The starting design was a nanobody of 126 residues, set against an Hpt domain-containing protein from a Treponema species, possibly just one domain of it.

The target sequence: MTISDAIQKLMPKPEETLERFSGNQEFLEMFVRKFPEDETIPAVREACQGDDWQKILAAVHTLKGTSGNFGFEALFNACSTVVTAIRAQDYDGARANIPNVLSELDTVCNILAQVE

The starting nanobody: EVQLQASGGGLVQAGGSLRLSCAASGRTSSIYLTAWFRQAPGKEREFVTAILRKDGDTSYTDSVKGRFTISRDNAKNTVYLEMNSLKPEDTAVYYCATSTRDFSGITLRRSAFDYWGQGTQVTVSS

Computed backbone of the complex, before any changes:
């Protein structure tokens, strides 16, 4: 698929995302292509396999920021739920919602893997 | 802390060429990307081009594509801007700037750039 097709699938409000990239479509597309290669992704997967909540919080909070910057709203919301739960010391709630973070992350990465 | 020194500006006739340099010192390994901005008289400072330190990928504003080329020499901690086919509209003070924001916070907004060089004047006469 084209990068434009992937953007339409992943970003409910792509014009808002483009504005965050100062209207530079080429720069936005360059970083969207790089997202699946970002070191945040393996860091989240590794941290979420363990019980170190400060490590999980750091990794998921970074992914929340990245997903918000790109306008991946489903991933952003999933990350926000886990971050909020950890900050409230609701570790059972955080653990229950980690699969949704990983599922939404996989969705983004799988779509971007189909970009030519 | 990063310090930037921009140089290479001058007066040139339309169709001419200039090469700008942006030399970085200090904590240069913290640089994520380097960009050139320009400010024409009476206008806001605007993005021109950027290059990522690590892999050398680039982006250009539309008005300079095909005429300007950004490059870097990481061993010298220097970024270059080769400006060809210059037009009077390219007349501006050119600033280099660096961002240490990683992937999660990167934008091309001026506020994303923590360190700025002194400007270098480029004047293109018709």

Positions are numbered sequentially along each chain, without an antibody numbering scheme. Every structure and binding outcome here was computed, and none was measured.

The nanobody sat on a largely helical surface, with its CDR2 and CDR3 over the target's F27, M30 and F31. Around that hydrophobic patch, the binder's D55 and D57 paired with target K34, its framework K65 with target E26, and its R109 with target E19. Each new design was compared with the parent, meaning the best design up to that point.

The first design changed D to Y at position 57, F to K at 103 and I to A at 106. Besides its salt bridge, D57 had touched target M30. In CDR3, F103 had lain against the target's F31, K34, F35, D38, T66 and F70, and I106 against its F27 and F31. With these substitutions, predicted affinity fell sharply. No reliable pose emerged, perhaps because a charge pair and much hydrophobic packing went at once.

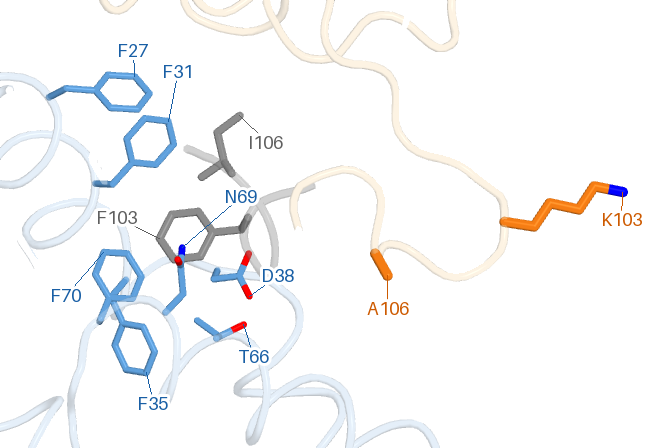
F to K at 103 and I to A at 106, overlaid on the parent's pose near target F27, F31 and F70, with old side chains gray, new ones orange and target residues blue. Throughout, dashed lines are the polar contacts of just the one model drawn; the text counts only contacts that most of the models share.

The next design changed L to I at position 52, D to S at 57 and L to V at 108. L52, in CDR2, had rested on target F31 and K34, D57 on M30 and K34, and L108, in CDR3, on N24 and F27. This variant looked like a worse binder in the model. I52 added target M30, S57 made only a hydrogen bond in place of the salt bridge, and V108 met target F21, S22 and F27. The missing charge may have mattered, though no substitution was isolated.

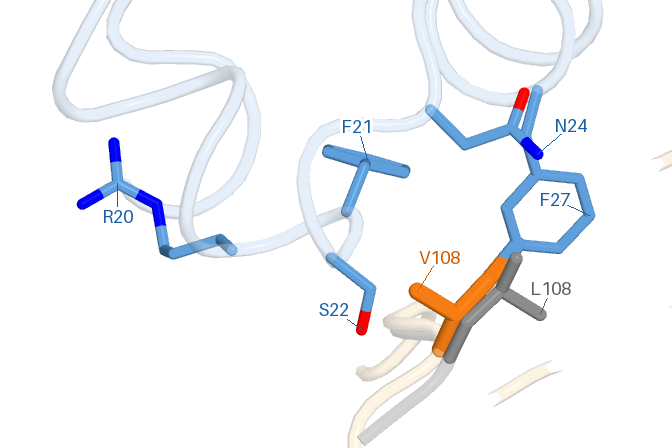
L to V at 108, beside target F21, S22, N24 and F27.

Then came L to S at position 33, in CDR1, where the leucine had only grazed target F27. Due to this substitution, the predicted interaction was badly undermined. The model found no convincing pose. So faint a contact does not explain that, but L33 may have supported the neighboring loops.

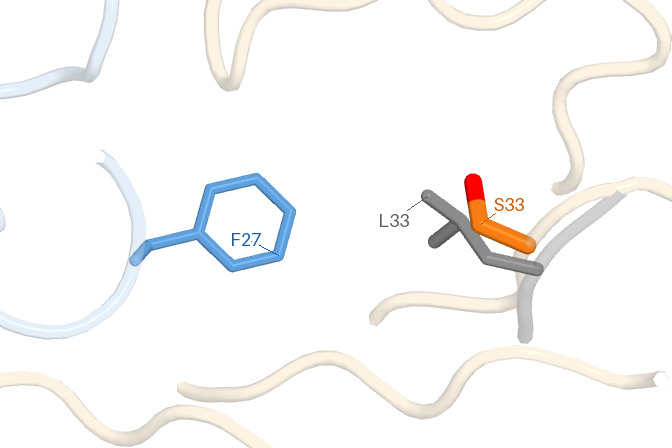
L to S at 33, with target F27.

Another design changed L to F at position 52, replacing the leucine over target F31 and K34. Taken on its own, this appeared to disfavor binding in the prediction. The ring reached target F27 and M30 as well, but binder I106 left F27 and binder R109 lost its backbone hydrogen bond to target S22. The extra reach may have come at CDR3's expense.

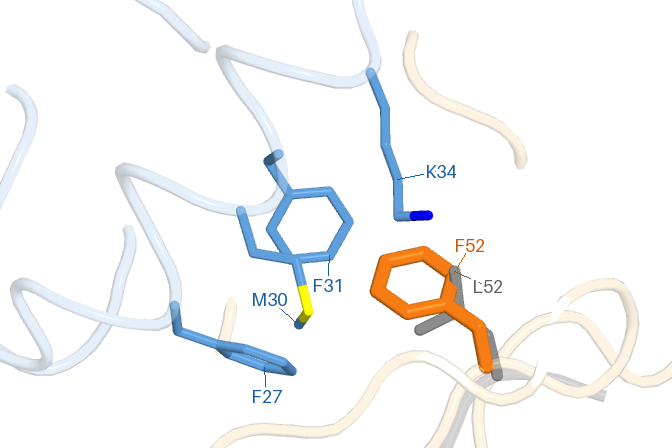
L to F at 52, among target F27, M30, F31 and K34.

The next combined L to P at position 52, F to Y at 103 and R to L at 109. L52 and F103 had shared target F31, while R109 had held target E19 and S22. The modelled interaction lost a great deal of strength, and no pose was dependable. Proline could have distorted CDR2, the hydroxyl could have suited its hydrophobic surroundings poorly, and leucine could not form a salt bridge.

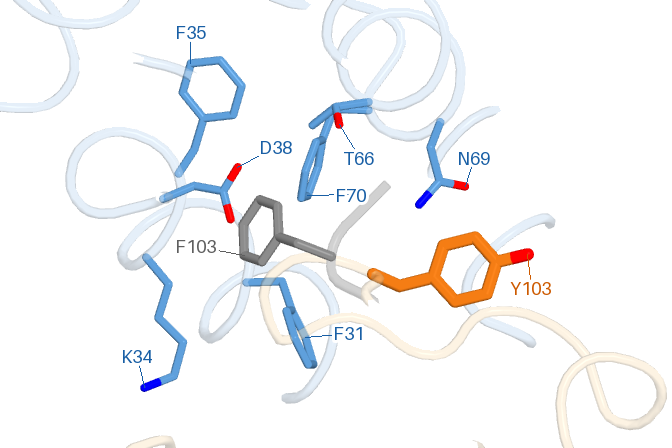
F to Y at 103, overlaid on the parent's pose near target F31, F35 and F70.

In CDR1, a design changed Y to A at position 32, whose ring had leaned on target F31. This was likely a setback for predicted binding. The placement became uncertain, plausibly because alanine was too short to cover that edge of the patch.

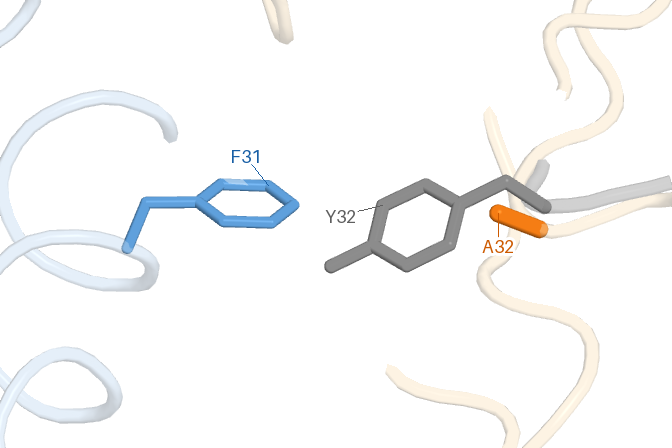
Y to A at 32, beside target F31.

Next were R to K at position 53, S to G at 104 and R to L at 109. R53 had had no consistent partner, S104 had touched target T66, and R109 had engaged target E19 and S22. With all three introduced, computed affinity dropped steeply. There was no trustworthy pose. Losing the arginine at 109 was again a suspect, although glycine might also have loosened CDR3.

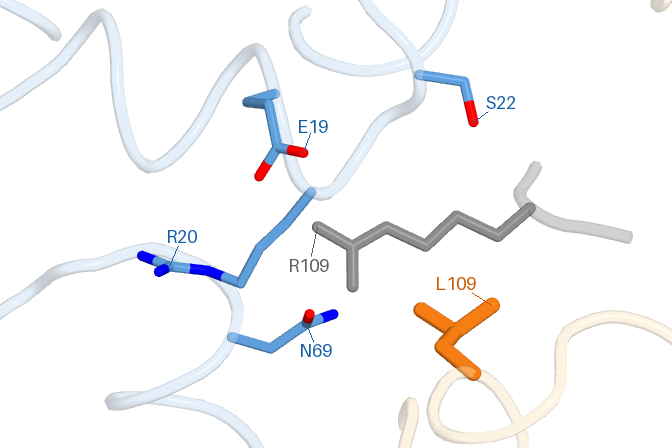
R to L at 109, overlaid on the parent's pose near target E19, R20 and S22.

A further design changed K to F at position 54, S to T at 104 and R to D at 109. K54 had made no lasting contact, S104 had met target T66, and R109 had paired with target E19. The variant was predicted to be a much worse binder. It had no well-defined pose. An aspartate facing E19 could have turned attraction into repulsion, though the other substitutions may have contributed.

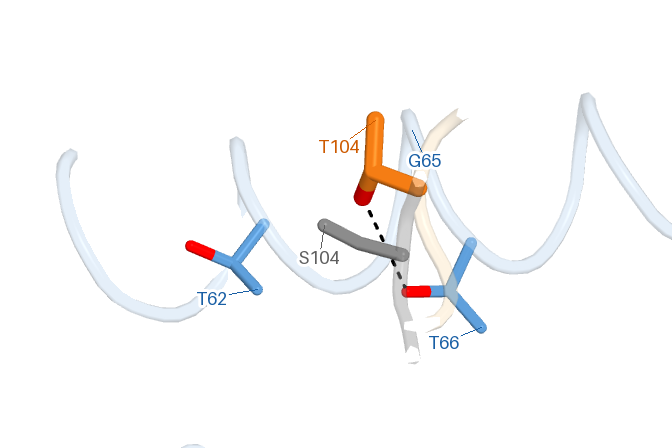
S to T at 104, near target T62, G65 and T66.

Then D to Y at position 55 came with T to Y at 58 and L to Y at 108. D55 had paired with target K34, T58 had brushed M30, and L108 had lain on N24 and F27. These substitutions severely undermined the modelled interaction. No credible placement remained, perhaps because a salt bridge disappeared while bulky rings crowded the interface.

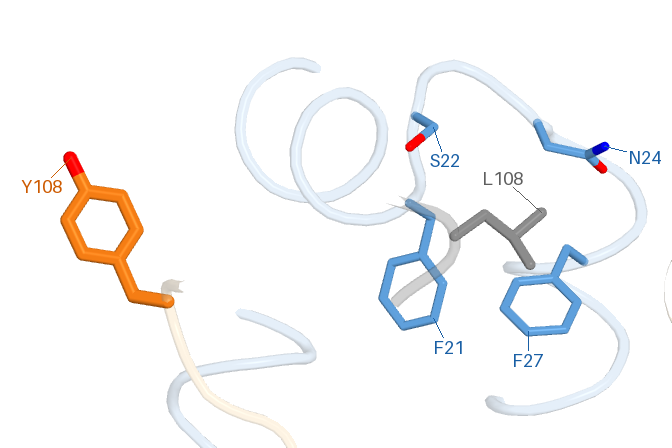
L to Y at 108, overlaid on the parent's pose near target S22, N24 and F27.

In CDR3, T to Y at position 107 replaced a threonine that had rested against target R20. By itself, this appeared to disfavor predicted binding. The pose was unresolved, and one possibility is that the loop ran too close to the target to admit a ring.

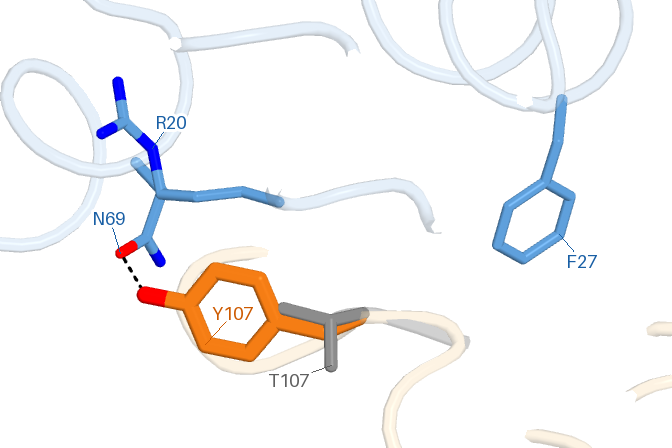
T to Y at 107, near target R20, F27 and N69.

Another design changed L to K at position 52, the leucine covering target F31 and K34. The computed interaction lost much of the parent's strength. The model settled on no pose. Lysine would presumably have put a positive charge beside both the target's own lysine and an aromatic ring.

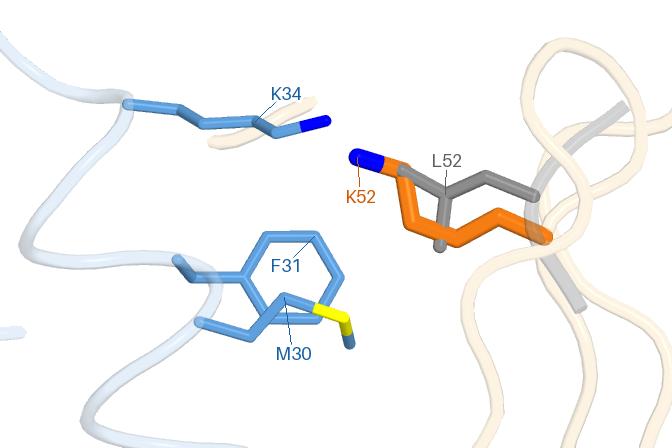
L to K at 52, with target M30, F31 and K34.

Also in CDR2, S to F at position 59 replaced a serine that had hydrogen-bonded to target N24 and touched F27. This was likely an improvement in predicted binding, and the design became the parent. F59 spread across target N24, E26 and F27, while binder T107 traded its packing on target R20 for a hydrogen bond to that residue's backbone. Burying more surface probably outweighed the serine's lost bond.

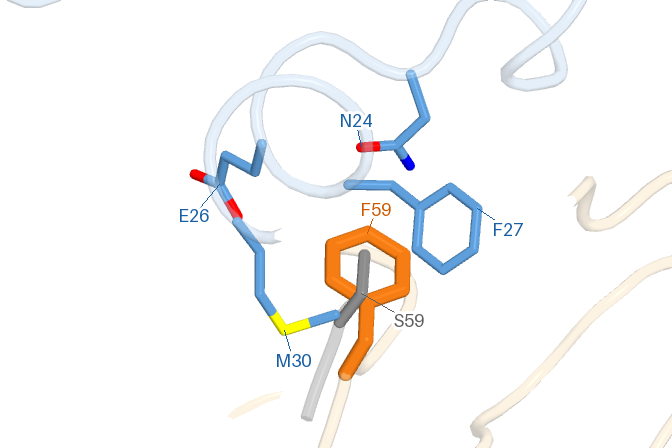
S to F at 59, among target N24, E26, F27 and M30.

On that parent came L to Y at position 52, where leucine still lay on target F31 and K34. With tyrosine introduced, predicted affinity rose, and it was carried forward. Y52 kept the same partners. Meanwhile binder F59 shifted from target N24 toward M30 and F31, and binder Y32 came off F31. The rings at 52 and 59 may have fitted the patch well together. Since phenylalanine at 52 had fared worse beside S59, either the hydroxyl or the new neighbor could have made the difference.

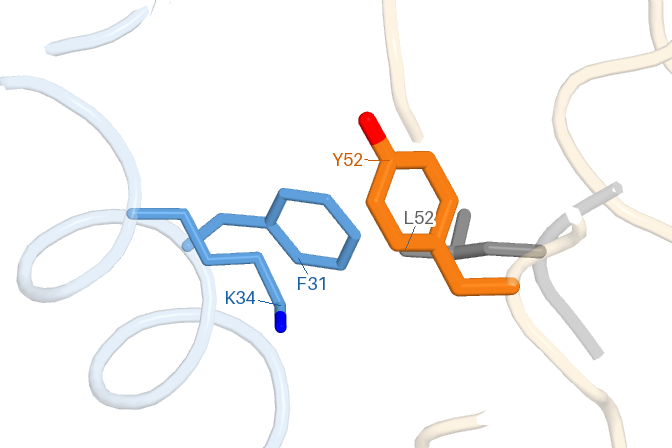
L to Y at 52, beside target F31 and K34.

The next design changed F to L at position 103, S to E at 104 and I to V at 106. In this parent, F103 had kept its broad footing around target F31, S104 had touched target G65, and I106 target F21 and F31. The variant looked like a better binder in the model and became the parent. L103 gave up target K34 and F35 but retained F31, D38, T66, F70 and a backbone hydrogen bond to N69. E104 stayed on G65, V106 added F27, and binder K54 gained a salt bridge to target D38. Smaller hydrophobic side chains may have let the loops settle, but the credit belonged to the set.

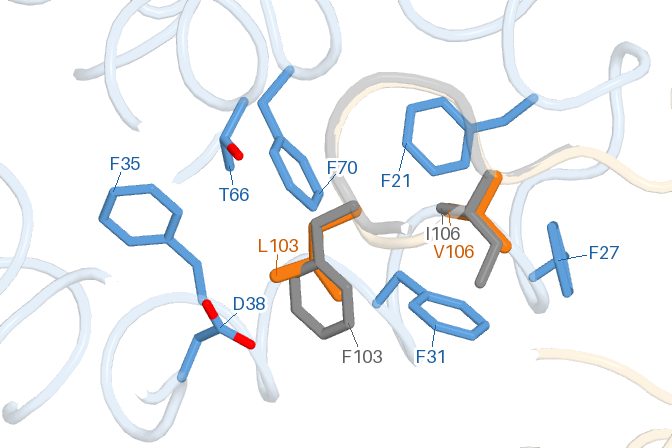
F to L at 103 and I to V at 106, near target F21, F27, F31 and F70.

Then came Y to Q at position 52, F to Y at 59 and R to W at 109. Y52 had covered target F31 and K34, F59 target N24, E26, F27 and M30, and R109 had hydrogen-bonded to E19 and S22. Due to these substitutions, the predicted interaction was greatly weakened. No secure pose was found. More polar groups over the patch, the missing arginine, or both could have been responsible.

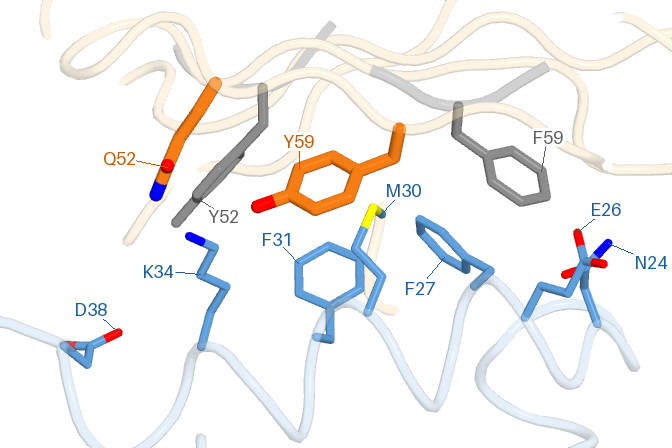
F to Y at 59 and Y to Q at 52, near target F27, M30, F31 and K34.

Another design changed R to Y at position 110, a CDR3 residue without a regular target partner. Taken alone, it was predicted to be about neutral, and the parent stayed. The tyrosine found no steady partner either, which probably explains the indifference.

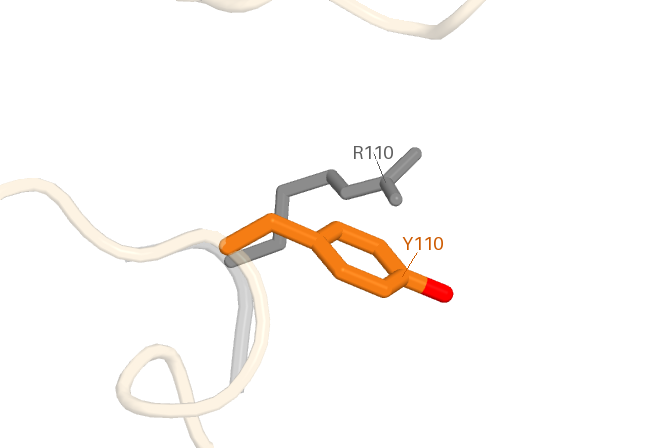
R to Y at 110, with no target residue near enough to draw.

The best design overall therefore carried Y52, F59, L103, E104 and V106. It was predicted to bind far better than the start, with a confidently modelled interface.

Its sequence: EVQLQASGGGLVQAGGSLRLSCAASGRTSSIYLTAWFRQAPGKEREFVTAIYRKDGDTFYTDSVKGRFTISRDNAKNTVYLEMNSLKPEDTAVYYCATSTRDLEGVTLRRSAFDYWGQGTQVTVSS

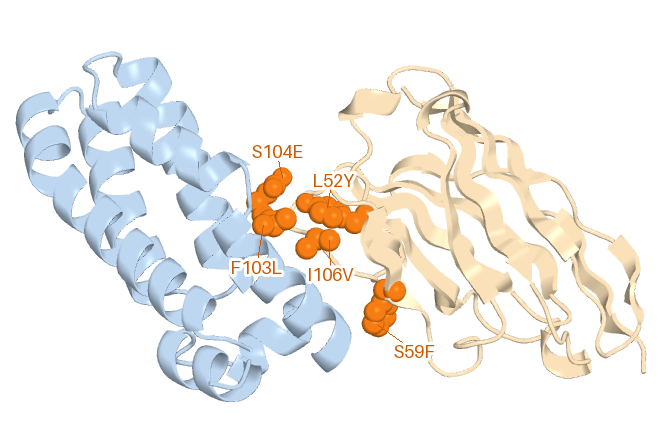
The final complex, with the target pale blue, the binder pale orange and side chains that differ from the start as orange spheres.

For this target, the predictions favored covering its F27, M30 and F31 with tyrosine at binder position 52 and phenylalanine at 59. They favored compact hydrophobic residues at 103 and 106, at least together with E104, while L108 stayed on target F27. Around the rim, the favored design paired binder D55 and D57 with target K34, K54 with target D38 and E39, and K65 with target E26. Binder T107 and R109 held the target's E19, R20 and S22 through hydrogen bonds.

The predictions argued against lysine at 52, tyrosine at 107, and trimming Y32 or L33 to small residues. Every design that replaced D55, D57, L108 or R109 also fared worse, though always with other substitutions present, so keeping those is a precaution rather than a demonstrated need.